The target was a bacterial protein of the GIY-YIG nuclease family, possibly a single domain of it, and the binder was a nanobody of 126 residues. All structures and binding effects described here were obtained by computation, without measurement.

Target sequence: MARTFSSLVRKQARELQAHSRNRLSLDPLYYVYALLDPRKPGSYLYTVGDKVVAFDHEPFYVGKGKGRRMYQHLEGCNLRGTHRKVQKINAIERAGYAPIVRQLSKEEPEATALAKEILLIAAVGRADLKSGPLTNHSDGGEGPAGQIISP

Starting nanobody: QVQLVESGGGLVQPGGSLRLSCAASGSIFSSNFMGWYRQAPGKQRELVAHIINKGATLYADSVKGRFTISRDNAKNTVYLQMNSLKPEDTAVYYCNEVPGYRGGGYPLGDDDDGSWGQGTQVTVSS

Residues are numbered sequentially along each chain, without an antibody numbering scheme. The site comprised the target's strand residues Leu45 and Lys51 to Ala54, the stretch from Gln103 to Glu108, and Lys116 in a helix. The starting nanobody met it with all three complementarity-determining regions (CDRs) and part of its framework. Each variant was made from, and compared with, the best design at that point, termed the parent.

## Positions 33 and 114

F33N in CDR1 and G114Y in CDR3 together rendered the binder far more potent in predicted binding. Binder Phe33 had rested on target Ala54 and Phe55, whereas Asn33 only grazed Ala54. Gly114 had lacked a stable contact, but Tyr114 lay against target Lys51, whose long aliphatic chain suits an aromatic ring. The nanobody also shifted, bringing its Leu47 and His50 onto target Val52 and letting its Tyr37 hydrogen-bond to the backbone of target Asp50. This variant could not apportion the gain, and both substitutions were carried forward.

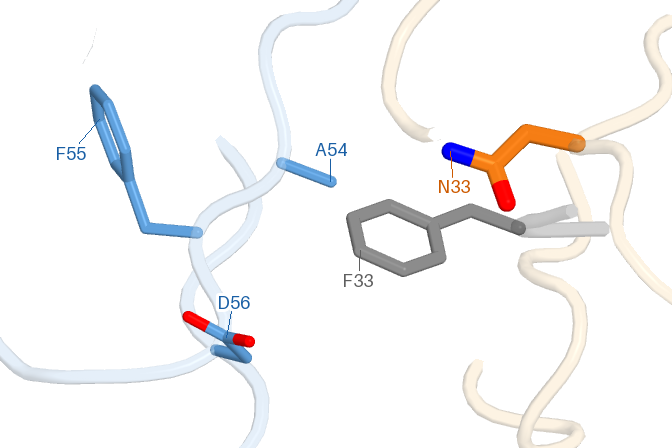
F33N beside target Ala54, Phe55 and Asp56, with the old side chain in gray, the new in orange and target residues in blue. The close-ups each come from a single predicted structure, whose polar contacts are dashed; some don't hold up in repeat predictions, and the text doesn't count them.

## Positions 57 and 107

T57W in CDR2 with P107N in CDR3 presumably made the binder far inferior to the parent, and no reliable complex was obtained. Binder Thr57 had merely brushed target Leu45, while Pro107 had packed against target Val53 and Leu104. A polar, more flexible asparagine may have suited that nonpolar patch poorly, or the tryptophan may have been too large. The parent was retained.

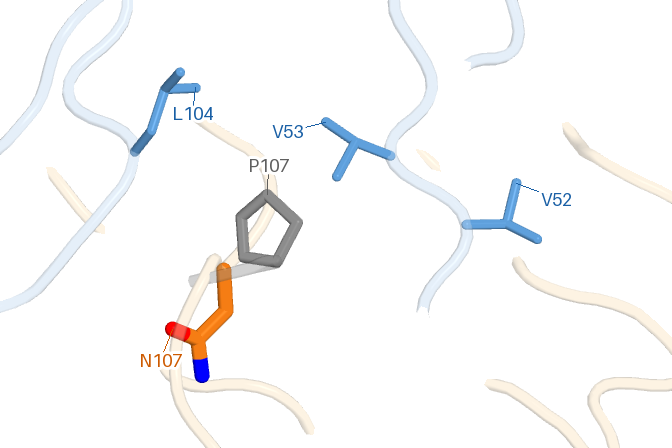
P107N with target Val52, Val53 and Leu104.

## Position 58

When L58F was introduced into CDR2, predicted binding was essentially unchanged. Binder Leu58 had contacted target Leu45, Tyr46 and Val52. In a shifted complex, Phe58 kept Leu45 and reached Ser43, Ala54, Phe55 and Asp56, but the hydrogen bond from binder Tyr37 was lost. Gains and losses apparently balanced, and leucine was kept.

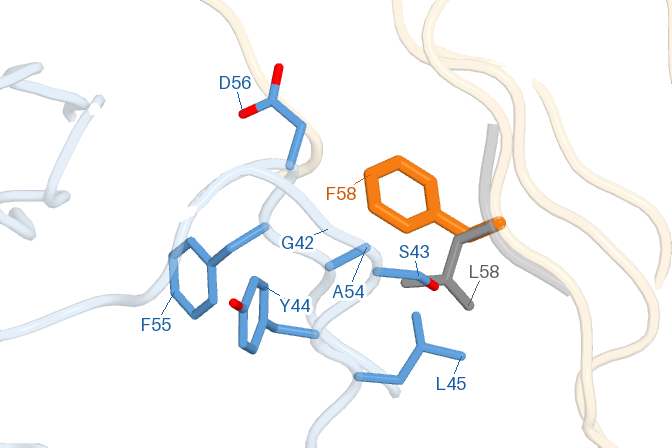
L58F among target Ser43, Leu45, Ala54, Phe55 and Asp56, with the old binder laid onto the new pose.

## Position 114

Y114F was modelled next and appeared to impair binding. Without the hydroxyl, the binder's ring scarcely reached target Lys51. The nanobody moved, losing the Tyr37 hydrogen bond and the packing of its Leu47 and His50 on target Val52. An aromatic ring alone thus seemed insufficient to hold the parent's arrangement, and tyrosine stayed.

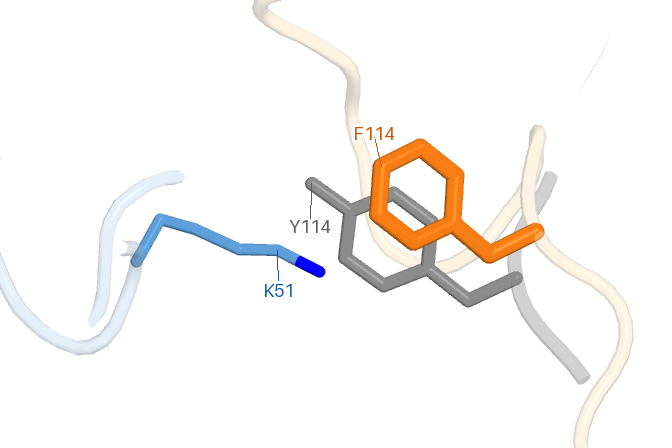
Y114F next to target Lys51.

## Positions 106, 107, 113 and 114

Predicted affinity for the CDR3 combination Y106F, P107F, D113Y and Y114D was severely compromised, with no dependable complex. In the parent, binder Tyr106 lay along target Gln103 to Lys106, Pro107 met Val53 and Leu104, Asp113 formed a salt bridge with Lys106, and Tyr114 rested on Lys51. Changing all four put both nonpolar and charged contacts at risk, so no single cause could be assigned. None was kept.

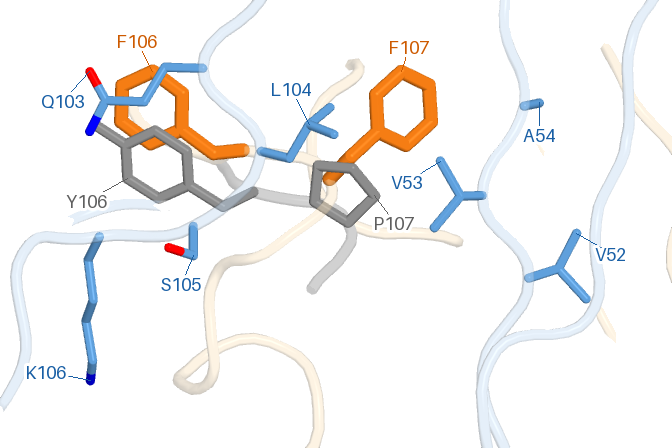
Y106F and P107F with target Val52 to Ala54 and Gln103 to Lys106, the variant laid onto the earlier design's pose.

## Positions 56, 106, 111 and 114

A56V in CDR2, with Y106I, D111Y and Y114Q in CDR3, rendered the binder far less potent by prediction, and it could not be placed reliably. Binder Ala56 had been peripheral, but Tyr106 had lain along the target, and both Asp111 and Tyr114 had engaged target Lys51, by a salt bridge and by packing respectively. Replacing both partners of that lysine plausibly contributed. The variant was set aside.

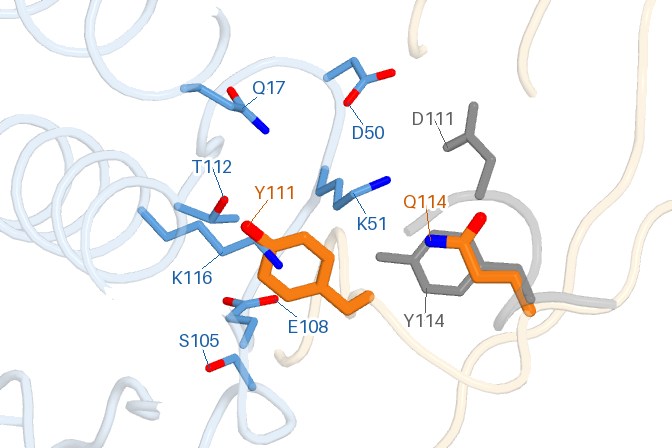
D111Y and Y114Q near target Asp50, Lys51 and Lys116, the variant laid onto the earlier design's pose.

## Position 105

In terms of binding, G105V in CDR3 presumably made the nanobody superior to the parent. Neither glycine nor valine touched the target steadily, so the contacts did not explain the result. Valine restricts the backbone more than glycine and may have steadied the loop. This variant became the parent.

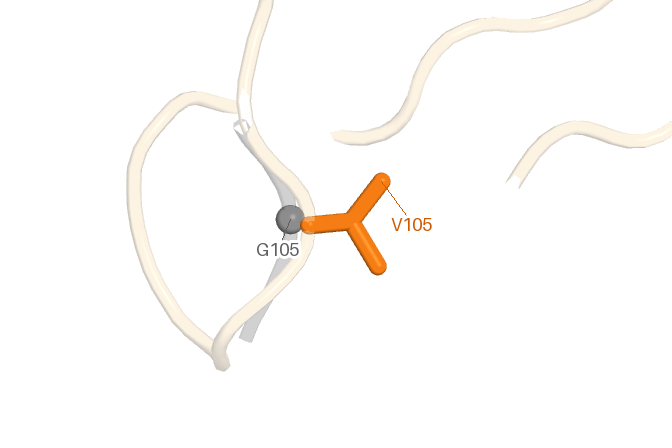
G105V, with no target residue close enough to be drawn.

## Positions 52, 57, 109 and 110

When I52R and T57G in CDR2 were introduced with G109S and D110N in CDR3, predicted binding was greatly weakened. Binder Ile52 had packed on target Leu45, whereas Arg52 paired with target Asp56 but approached the like-charged Arg102. Neutral Asn110 gave up a salt bridge to target Lys106 and hydrogen-bonded to Lys116, while positions 57 and 109 remained marginal. The binder also shifted and lost its Tyr37 hydrogen bond. The new polar contacts apparently failed to repay these losses, and the parent stood.

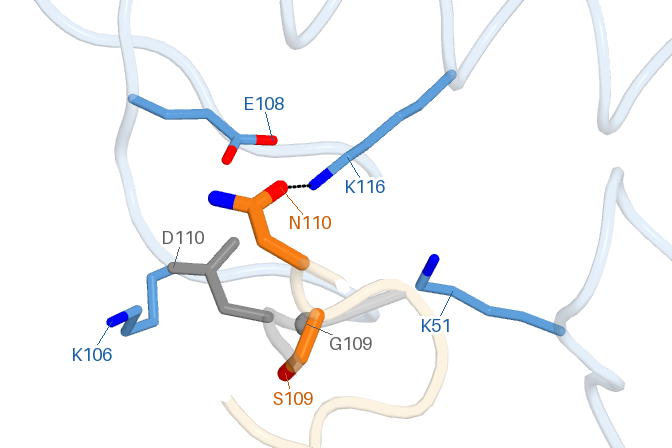
D110N and G109S with target Lys51, Lys106, Glu108 and Lys116.

## Positions 52, 57, 101 and 111

The model combining I52L and T57S in CDR2 with Y101F and D111G in CDR3 indicated strongly impaired binding and gave no trustworthy complex. In the parent, binder Ile52 and, faintly, Thr57 touched target Leu45, Tyr101 packed on Ala54 and hydrogen-bonded to its backbone, and Asp111 paired with Lys51. Removing the hydroxyl and the carboxylate may have mattered more than the conservative CDR2 changes, though none was isolated. All were discarded.

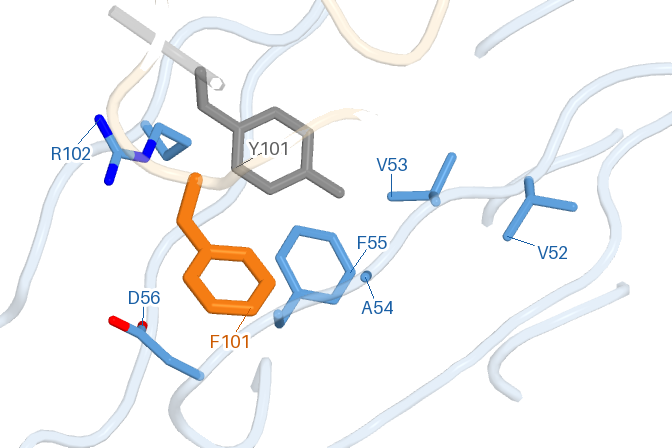
Y101F with target Val52 to Asp56 and Arg102.

## Positions 52, 102, 106 and 107

Computed affinity for I52T in CDR2, together with R102K, Y106F and P107F in CDR3, was improved. Binder Thr52 preserved the packing on target Leu45, and position 102 still had no stable contact. Both phenylalanines touched the region around target Leu104 more lightly than their predecessors, and binder Tyr101 lost its hydrogen bond. However, binder Tyr37, Leu58 and Leu108 gained packing on target Asp50, Thr47 and Phe5, respectively, which may have accounted for the benefit.

All four were carried forward without individual credit. Their success suggested that the earlier variant containing Y106F and P107F had suffered from D113Y or Y114D, although the backgrounds differed.

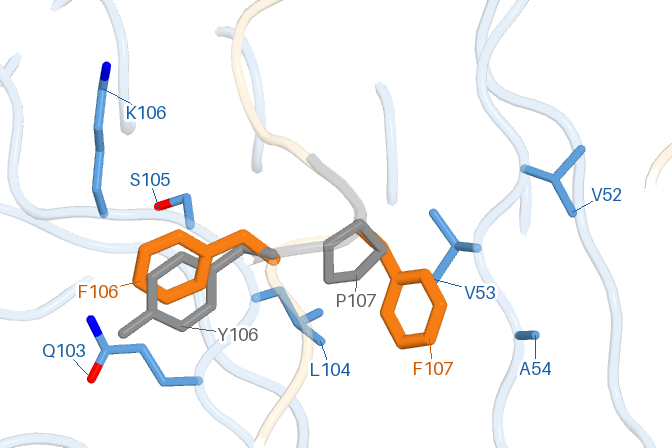
Y106F and P107F beside target Val52 to Ala54 and Gln103 to Lys106.

## Position 114 in the new parent

The reversion Y114G rendered the binder far less potent in the prediction. Packing on target Lys51 vanished, as did the salt bridges from binder Asp111 to Lys51 and from Asp110 to Lys106. The tyrosine therefore seemed to position the acidic part of CDR3 as well as making its own contact, and it was retained.

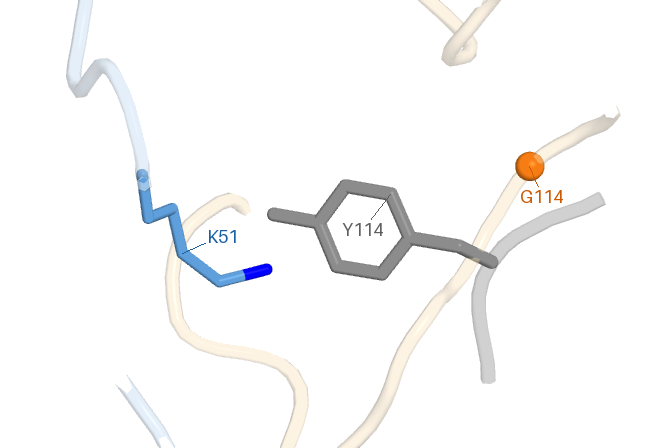
Y114G next to target Lys51.

## Positions 50 and 52

H50Y and T52F in CDR2 presumably left the binder far inferior to the parent. Binder His50 and Thr52 had packed on target Val52 and Leu45, but Tyr50 made no lasting contact and Phe52 only skimmed target Ala54 and Arg102. The nanobody shifted, and its Tyr37 left target Asp50. The two larger rings probably could not fit against the strands in the parent's orientation, and neither was adopted.

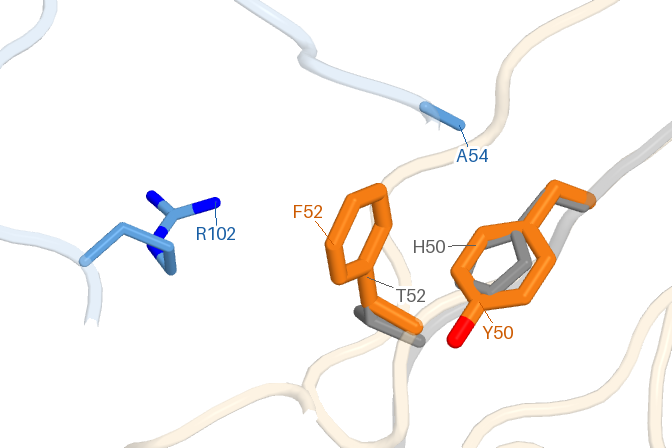
T52F and H50Y with target Ala54 and Arg102, the old binder laid onto the new pose.

## Threonine at position 111

When D111T was introduced, predicted binding was weakened. Binder Asp111 had formed a salt bridge with target Lys51 while lying near the like-charged Asp50. Threonine removed that potential repulsion and still packed on the lysine, but could not pair with its charge, and the bridge from binder Asp110 to target Lys106 also disappeared. The attraction seemed to outweigh the repulsion, so aspartate was kept.

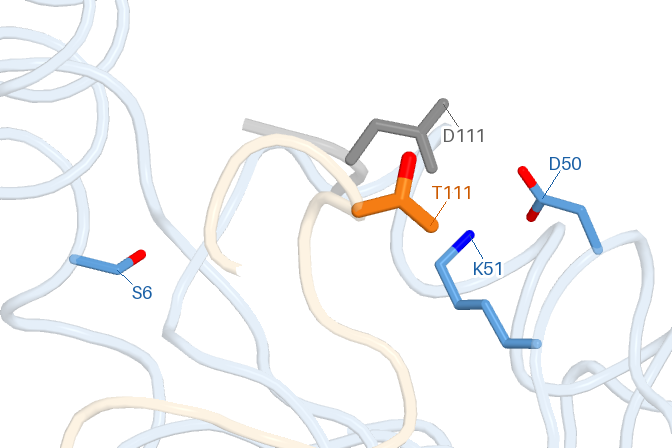
D111T with target Ser6, Asp50 and Lys51.

## Serine at position 111

D111S, when modelled, appeared to impair binding severely. Serine lost the salt bridge to target Lys51 and, lacking threonine's methyl group, offered no packing in its place. Binder Asp110 also lost its bridges to both target Lys106 and Lys116. A new backbone hydrogen bond from binder Gly109 to Lys51 apparently did not compensate, and the parent remained.

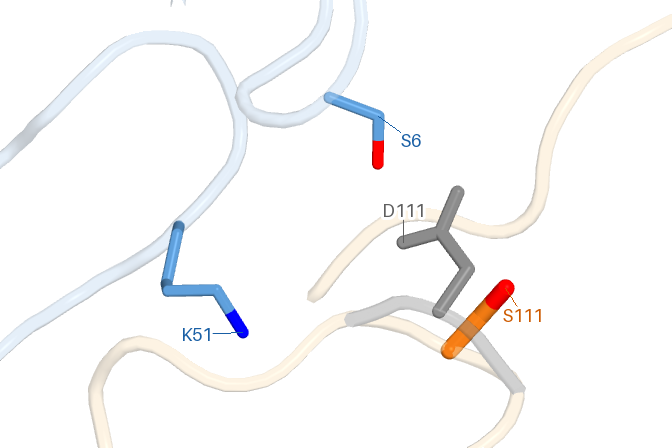
D111S with target Ser6 and Lys51.

## Positions 108 and 114

Expected affinity for L108F with Y114D, both in CDR3, was heavily compromised, and no credible complex emerged. Binder Leu108 had packed on target Phe5 and Val53 while sharing a backbone hydrogen bond with Leu104. Phenylalanine may have crowded this spot, but losing the tyrosine on target Lys51 could alone have explained the result. Neither substitution was kept.

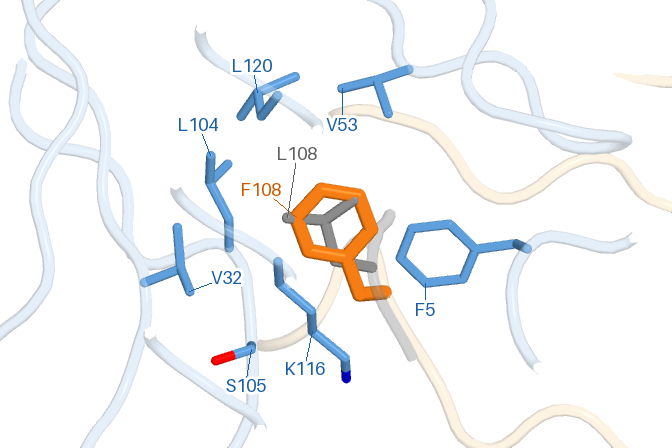
L108F among target Phe5, Val32, Val53, Leu104, Lys116 and Leu120.

## The resulting design

The best design overall carried F33N, I52T, R102K, G105V, Y106F, P107F and Y114 in place of Gly114. It was predicted to bind far better than the starting nanobody, with a confidently modelled interface.

Final nanobody: QVQLVESGGGLVQPGGSLRLSCAASGSIFSSNNMGWYRQAPGKQRELVAHITNKGATLYADSVKGRFTISRDNAKNTVYLQMNSLKPEDTAVYYCNEVPGYKGGVFFLGDDDDYSWGQGTQVTVSS

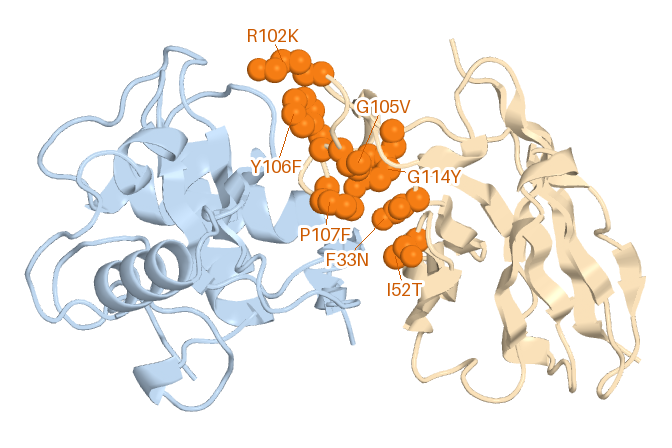
The final complex, with the target in pale blue, the binder in pale orange and side chains differing from the start as orange spheres.

For this target, the predictions favored an acidic CDR3 facing a group of lysines. Binder Asp110 paired with target Lys106 and Lys116, Asp113 with Lys106, and Asp111 with Lys51. The clearest preferences were for aspartate at binder position 111 and tyrosine at 114, both engaging target Lys51.

Packing completed the modelled interface. Binder Leu108 lay on target Phe5 and Val53 and hydrogen-bonded to the Leu104 backbone, while binder Leu47, His50, Thr52 and Leu58 together covered target Leu45 and Val52. Binder Tyr37 bonded to the backbone of target Asp50. Position 58 accepted leucine or phenylalanine, and valine was preferred to glycine at 105 despite making no steady contact.

The predictions disfavored neutral replacements for Asp111 and even phenylalanine in place of Tyr114. Bulky residues at binder positions 50 and 52, and the loss of charge at 110 or 113, also appeared best avoided, though these were tested only in combinations.